Interviewer: The target is a DUF503 domain-containing protein from Bacillota, possibly just one domain of it. Its sequence is: MVVGVCRLQLRLPETFSLKDKRRIIKSLQDKIKARFNLSVAEVAFQEEKDLSELALAAVGTARDPVHRMFMKSLELVENDGRGEVLGVEVEWR

The starting binder is a nanobody, numbered sequentially rather than by an antibody scheme: QVQLVESGGGLVQPGGSLRLSCAASGSIGEVLAMGWYRQAPGKQRELVAHITSEGVTNYADSVKGRFTISRDNAKNTVYLQMNSLKPEDTAVYYCNEKRYDLDPSSDTYNILYDSWGQGTQVTVSS

Computed backbone of the complex, before any changes:
Amino acid sequence: MVVGVCRLQLRLPETFSLKDKRRIIKSLQDKIKARFNLSVAEVAFQEEKDLSELALAAVGTARDPVHRMFMKSLELVENDGRGEVLGVEVEWR
Amino acid sequence: QVQLVESGGGLVQPGGSLRLSCAASGSIGEVLAMGWYRQAPGKQRELVAHITSEGVTNYADSVKGRFTISRDNAKNTVYLQMNSLKPEDTAVYYCNEKRYDLDPSSDTYNILYDSWGQGTQVTVSS
């Protein structure tokens, strides 16, 4: 059994209000959860209009399938285009 | 290390066109996305366009319909075709490449490699 956590740092360059940022972040979380069996939450920069950090988490039988879900989530965010990926850190427990 | 070499900047009149190129060479990992950013004097850097490894393109609202990003995967090169140029497009244009690591060899790791070129000047003036 493995538990994986992925922290994804985002810049939202086209947002001018905190309300717009929160709408985009909720939309990204919903898209990720719709496609993958991942727990998703914003864990930092909640009061910043142009920054966010999302945490993705999953349990699996091996690292590779969970890691692939993290990579596909990263690609989903890049394909969406509203958020610029600044950093990605993965941790296994 | 990844090296990014930009070319194609210069001086052009309003309504003119330029084509920027950025060749990436170097390191291990998979390409996530390549793109172009710009920074005018006294302003923050802004995204112009990016293209993902799957070929999905995204553009800033200010350049939609005028700029086209494309990629040659065999040459690991990204292009920005810039048409109908305006004085507001005057800036230093930076190439960016994001890569990620496929080999999780430790219990905690940073998997994103973010590389930047040195920039090429684009000036739109009569």

Where is the site?

Designer: It spans the target's helical stretch from Arg63 to Asp80 and its strand from Glu84 to Trp92. The binder's CDR1 and CDR2 loops face the acidic end of the helix, while CDR3 runs along the strand. All structures and binding effects here are computed, not measured. Each variant is built on the best design so far, which we call the reference.

Interviewer: Is Glu54Asn/Val56Phe, in CDR2, a tighter or looser binder than the reference?

Designer: Looser, by prediction. In the reference both residues touch the target's Asn79, Glu54 through a hydrogen bond. Removing the charge might ease repulsion from the target's Glu75, while phenylalanine might crowd Asn79, but the variant has no reliable modelled position, so neither idea can be checked.

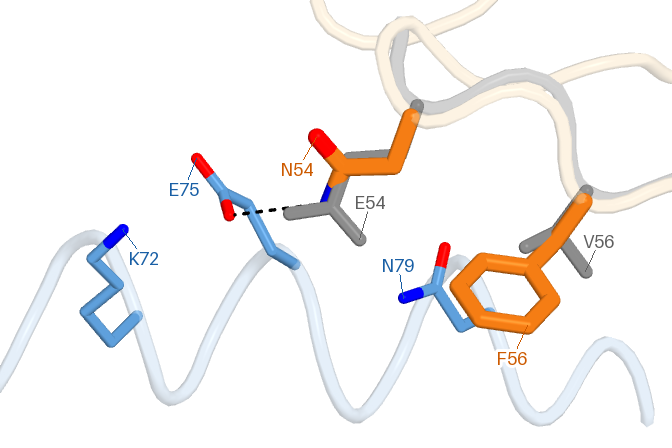
Glu54Asn/Val56Phe near the target's Lys72, Glu75 and Asn79, with old side chains gray, new ones orange and target residues blue. Only one of the repeated predictions is pictured each time, with dashes for its possible hydrogen bonds; the discussion ignores those that don't recur across predictions.

Interviewer: Does Asn110Tyr/Leu112Val, in CDR3, bind more strongly or more weakly?

Designer: More weakly, the prediction says. Asn110 only grazes the target, but Leu112 lies along its strand from Val85 to Val88. The shorter valine may cover less of that surface, though the variant's placement is uncertain and either mutation could be responsible.

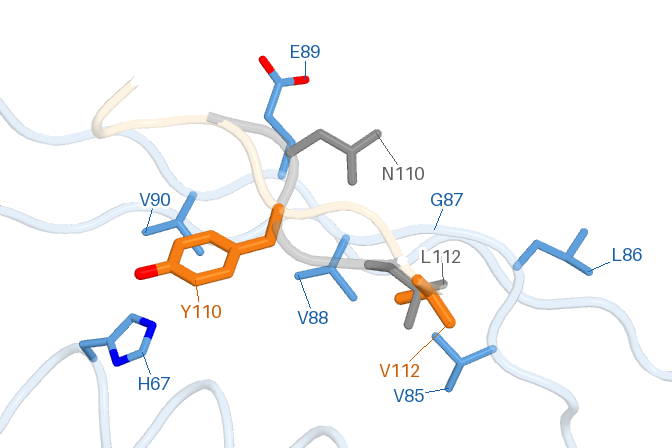
Asn110Tyr/Leu112Val beside the target's strand from Val85 to Val90.

Interviewer: Is Val56Asn a stronger binder than the reference?

Designer: No, it is predicted to be weaker. Val56 rests against the target's Asn79, and asparagine gives no dependable pose. Since phenylalanine also appears in a weaker variant, I infer that this spot suits a compact nonpolar side chain.

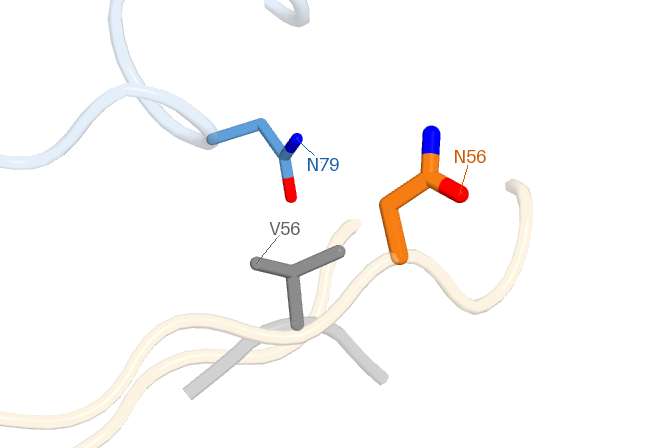
Val56Asn next to the target's Asn79.

Interviewer: How does Leu32Phe/Thr52Arg compare in affinity?

Designer: Its predicted affinity falls far short of the reference. Leu32, in CDR1, nestles against the target's Leu74, Glu75 and Glu78. Thr52, in CDR2, touches Glu78 and hydrogen-bonds to Asn79. Both replacements are larger and may not fit against the helix, although no trustworthy pose shows this.

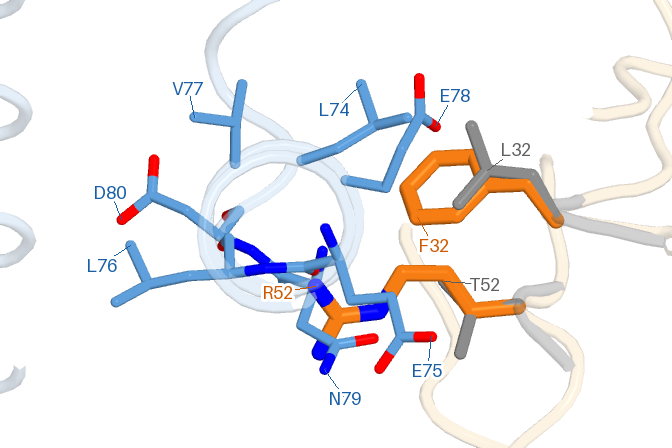
Leu32Phe/Thr52Arg laid onto the reference pose, beside target residues Leu74 to Asp80.

Interviewer: Is Leu32Asn/Thr108Met a better binder?

Designer: No, it is modelled as a much poorer one. Asparagine puts a polar amide where leucine meets the target's Leu74, and methionine replaces a CDR3 threonine that leans on the target's Glu89. Lost hydrophobic contact is plausible, but the pose is unresolved and the two effects can't be separated.

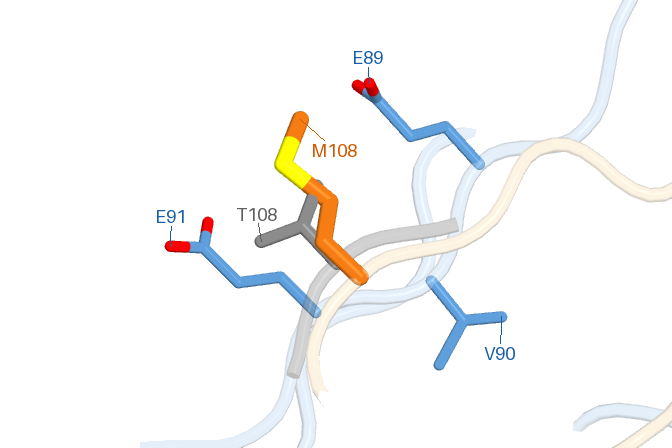
Thr108Met near the target's Glu89, Val90 and Glu91.

Interviewer: Would you keep Leu32Glu/Tyr100Trp or drop it?

Designer: Drop it; predicted binding suffers badly. Glutamate would bring a negative charge up to the target's Glu75 and Glu78. Tryptophan lacks the hydroxyl of CDR3's Tyr100, which touches the target's Met71 and hydrogen-bonds to Glu75. Either could hurt, and the model can't place this variant with confidence.

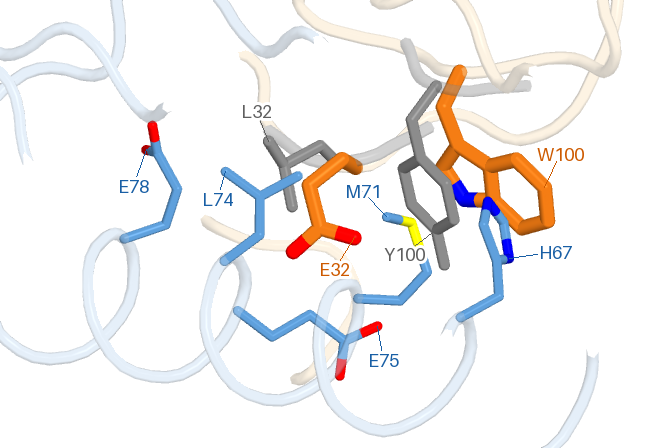
Leu32Glu/Tyr100Trp laid onto the reference pose, near the target's Met71, Leu74, Glu75 and Glu78.

Interviewer: Is Glu54Ala/Tyr109Asn tighter or looser?

Designer: Neither; predicted affinity is about the same, so the reference stays. Ala54 loses the hydrogen bond to the target's Asn79 but also the repulsion from Glu75. In CDR3, Asn109 gives up tyrosine's side-chain contacts with the target's His67, Val90 and Trp92, keeping the backbone bond to Val90. Gains may offset losses, including a new backbone bond from the binder's Pro104 to the target's Arg63.

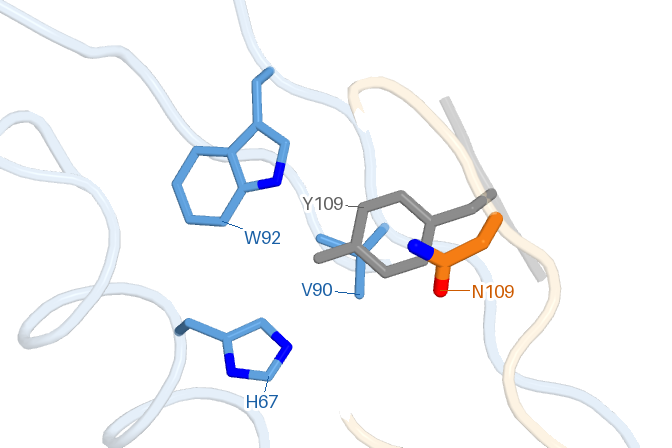
Tyr109Asn beside the target's His67, Val90 and Trp92.

Interviewer: Stronger or weaker for Asn110Gly?

Designer: Much weaker in the prediction, with no settled pose. Asn110 merely brushes the target's Val88 and Glu89, so its contacts don't explain that. Its neighbours, Tyr109 and Ile111, pair their backbones with the target's strand, and flexible glycine may destabilize that pairing.

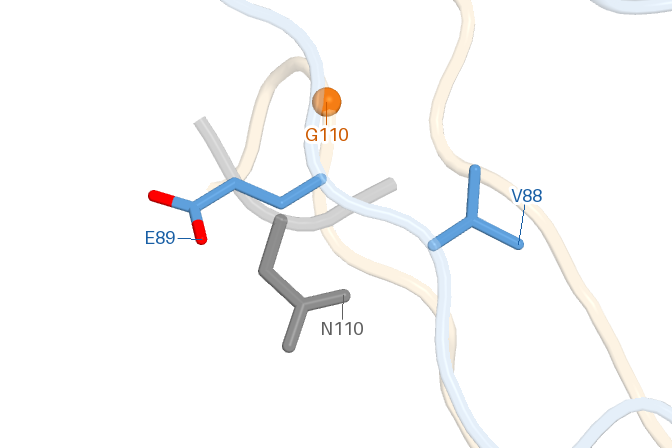
Asn110Gly laid onto the reference pose, near the target's Val88 and Glu89.

Interviewer: Does Leu32Lys bind more strongly than the reference?

Designer: No, it is expected to bind far more weakly, and its placement is unreliable. Lysine might seem a match for the target's Glu75 and Glu78, but leucine also contacts the hydrophobic Leu74. With phenylalanine, asparagine and glutamate also appearing in poor variants, leucine's shape and nonpolar character probably both matter.

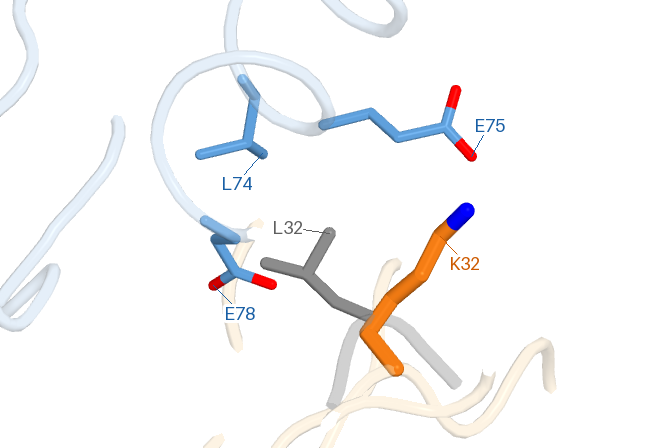
Leu32Lys facing the target's Leu74, Glu75 and Glu78.

Interviewer: How does Ser106Asn, in CDR3, compare?

Designer: It closely matches the reference in predicted affinity and isn't carried forward. Both serine and asparagine hydrogen-bond to the target's Arg63 through the backbone, which probably explains why the side chain matters little.

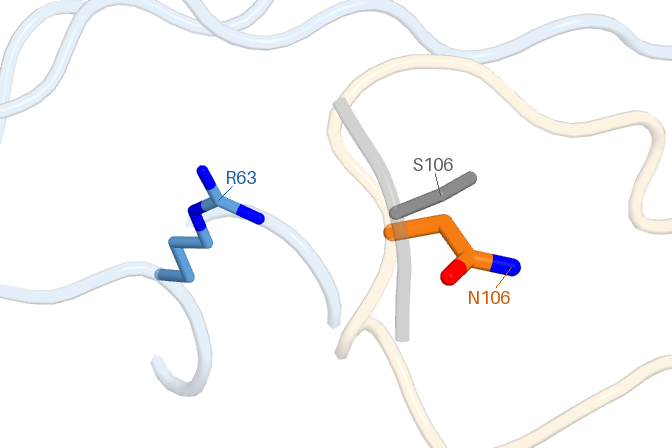
Ser106Asn near the target's Arg63.

Interviewer: Is Leu32Asn/Val56Tyr the better binder?

Designer: No, it is predicted to be poorer, and no clear pose emerges. It replaces the leucine against the target's Leu74 and the valine against Asn79. The result fits a preference for aliphatic side chains at both positions, without showing which matters more.

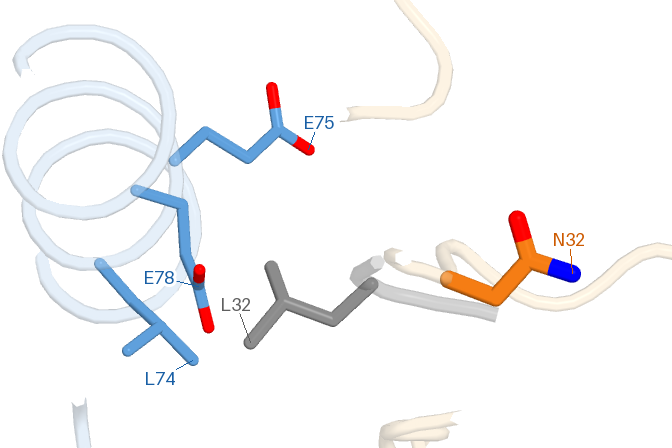
Leu32Asn facing the target's Leu74, Glu75 and Glu78.

Interviewer: Keep or drop Tyr100Leu/Asp107Gln?

Designer: Either way; predicted binding hardly shifts, so we stay with the reference. Leu100 still touches the target's Met71 but loses the hydrogen bond to Glu75. In CDR3, Gln107 trades a salt bridge with the target's Arg63 for a hydrogen bond and keeps its backbone pairing with Trp92. Neither lost interaction looks essential.

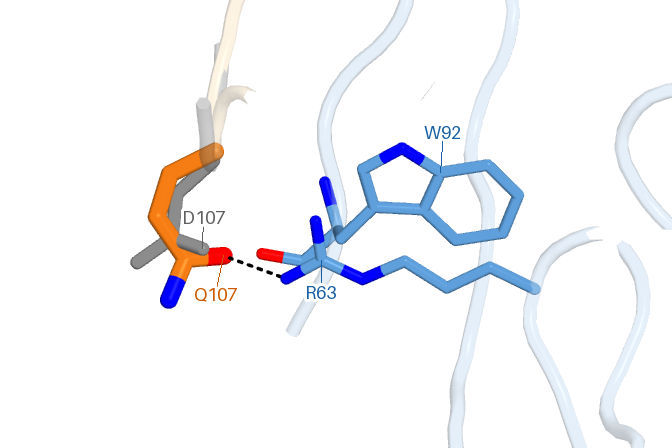
Asp107Gln beside the target's Arg63 and Trp92.

Interviewer: Is Ala33Ser/Asp114Lys tighter or looser?

Designer: Far tighter, by prediction, and it becomes the reference. Both old residues only skim the target. Now Ser33, in CDR1, hydrogen-bonds to the target's Glu78, and Lys114, in CDR3, to the backbone of Leu86. Glu78 also gains a salt bridge from the binder's Lys98 and contact with its His50. Serine supplies a small donor, and removing Asp114 may free Lys98 to reach the target, but the credit belongs to the pair.

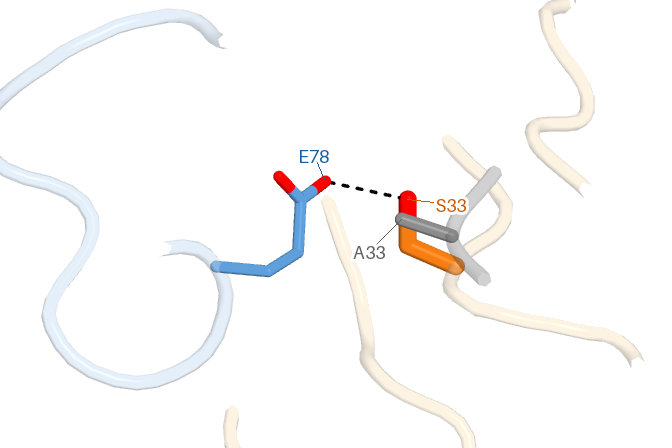
Ala33Ser next to the target's Glu78.

Interviewer: Stronger or weaker for Ile111Met, in CDR3?

Designer: Stronger in the model, so it is carried forward. Isoleucine touches the target's Val88 and Val90. Methionine keeps those contacts and the backbone bond to Val88, and also reaches His67, Phe70, Met71 and Leu74 on the helix. Its longer, flexible chain appears to fill the hydrophobic groove between helix and strand.

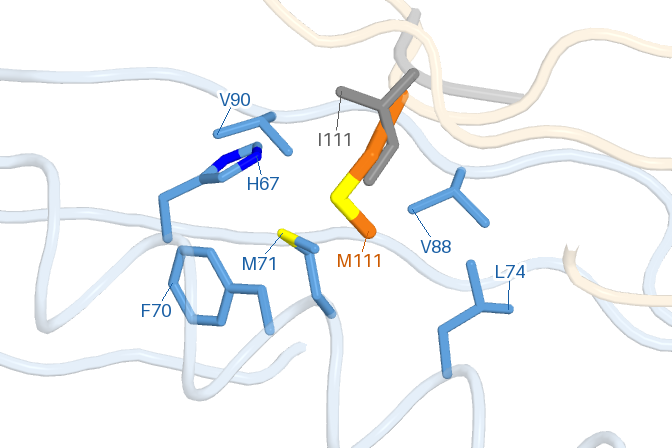
Ile111Met among the target's His67, Phe70, Met71, Leu74, Val88 and Val90.

Interviewer: Is Tyr109Met/Asn110Lys stronger than the new reference?

Designer: No, it is computed to be weaker. Met109 retains the backbone bond to the target's Val90 but loses the tyrosine's contacts with His67 and Trp92, and Lys110 adds only a glancing touch on Val88. Losing the ring may cost something, but the Tyr109Asn variant loses it too and holds level, so I can't blame that alone.

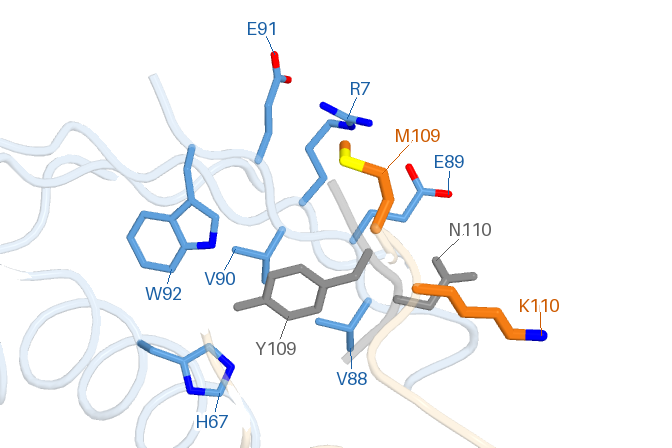
Tyr109Met/Asn110Lys near the target's His67 and its strand from Val88 to Trp92.

Interviewer: How does Asp107Ser compare?

Designer: Its predicted affinity is level with the reference, which stays unchanged. The salt bridge to the target's Arg63 disappears, while the backbone bond to Trp92 remains. As with glutamine, the charge seems dispensable, perhaps because water competes well for surface ion pairs.

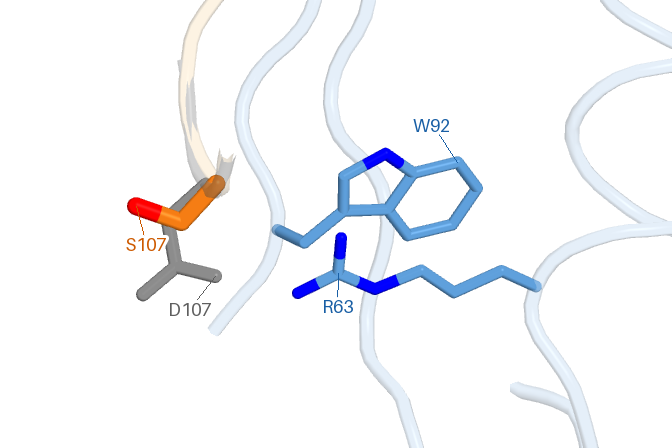
Asp107Ser beside the target's Arg63 and Trp92.

Interviewer: Is Pro104Ile/Asp107Lys, both in CDR3, a better binder?

Designer: Yes, it is predicted to be better and takes over as the reference. Pro104 makes no lasting contact in the outgoing reference, whereas Ile104 sits against the target's Arg63, Asp64 and His67 and forms backbone hydrogen bonds with Arg63 and Trp92. Unlike proline, it has a backbone NH to donate. Lys107 gives up the salt bridge but stays paired with Trp92. The new contacts point to isoleucine, though no variant isolates it.

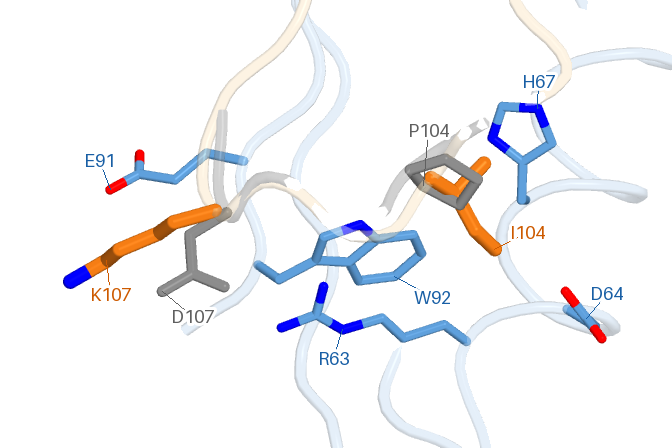
Pro104Ile/Asp107Lys near the target's Arg63, Asp64, His67, Glu91 and Trp92.

Interviewer: Would you keep His50Ser/Met111Arg?

Designer: Drop it; predicted binding falls sharply. In CDR2, Ser50 loses histidine's contact with the target's Glu78 and the hydrogen bond to its backbone. Arg111 keeps the backbone bond to Val88 but none of methionine's packing, presumably because a charged group suits the hydrophobic groove poorly. Both losses may contribute.

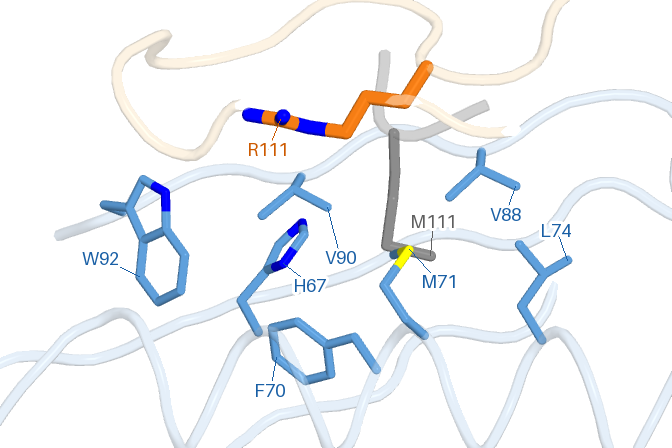
Met111Arg near the target's His67, Phe70, Met71, Leu74, Val88, Val90 and Trp92.

Interviewer: Which design is best overall?

Designer: The one carrying Ala33Ser/Pro104Ile/Asp107Lys/Ile111Met/Asp114Lys. It is predicted to bind far better than the start, with a confidently modelled interface. Its sequence is: QVQLVESGGGLVQPGGSLRLSCAASGSIGEVLSMGWYRQAPGKQRELVAHITSEGVTNYADSVKGRFTISRDNAKNTVYLQMNSLKPEDTAVYYCNEKRYDLDISSKTYNMLYKSWGQGTQVTVSS

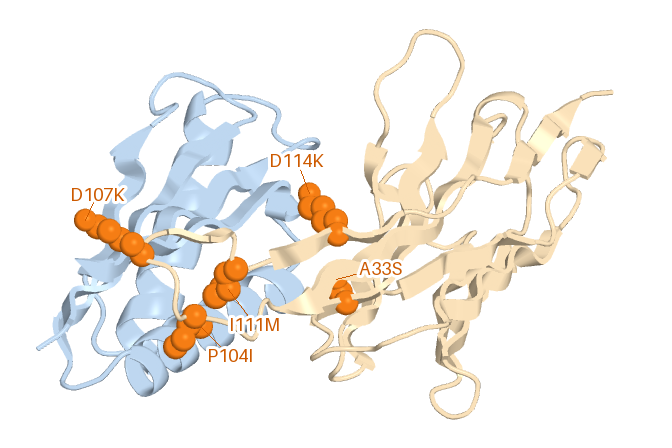
The final complex, with the target pale blue, the binder pale orange and side chains that differ from the start as orange spheres.

Interviewer: What does this target want from a binder?

Designer: The predictions favor a CDR3 whose backbone pairs with the target's strand through binder positions 107, 109 and 111. They favor a long nonpolar side chain at 111 to fill the groove beside the helix, and leucine at 32 against the target's Leu74. Around the target's Glu78 they favor hydrogen-bond donors and positive charge, from the binder's Ser33, His50 and Lys98, with Lys114 reaching the backbone of Leu86.

With less certainty, they favor isoleucine at binder position 104, tyrosine at 109, leucine at 112, and compact Thr52 and Val56 against the target's Asn79. Positions 106 and 107 tolerate the polar side chains tried. The changes to avoid are glycine at 110, asparagine at 56, polar or charged residues at 32 and, judging from paired mutations, arginine at 111 and added bulk at 32, 52 or 56.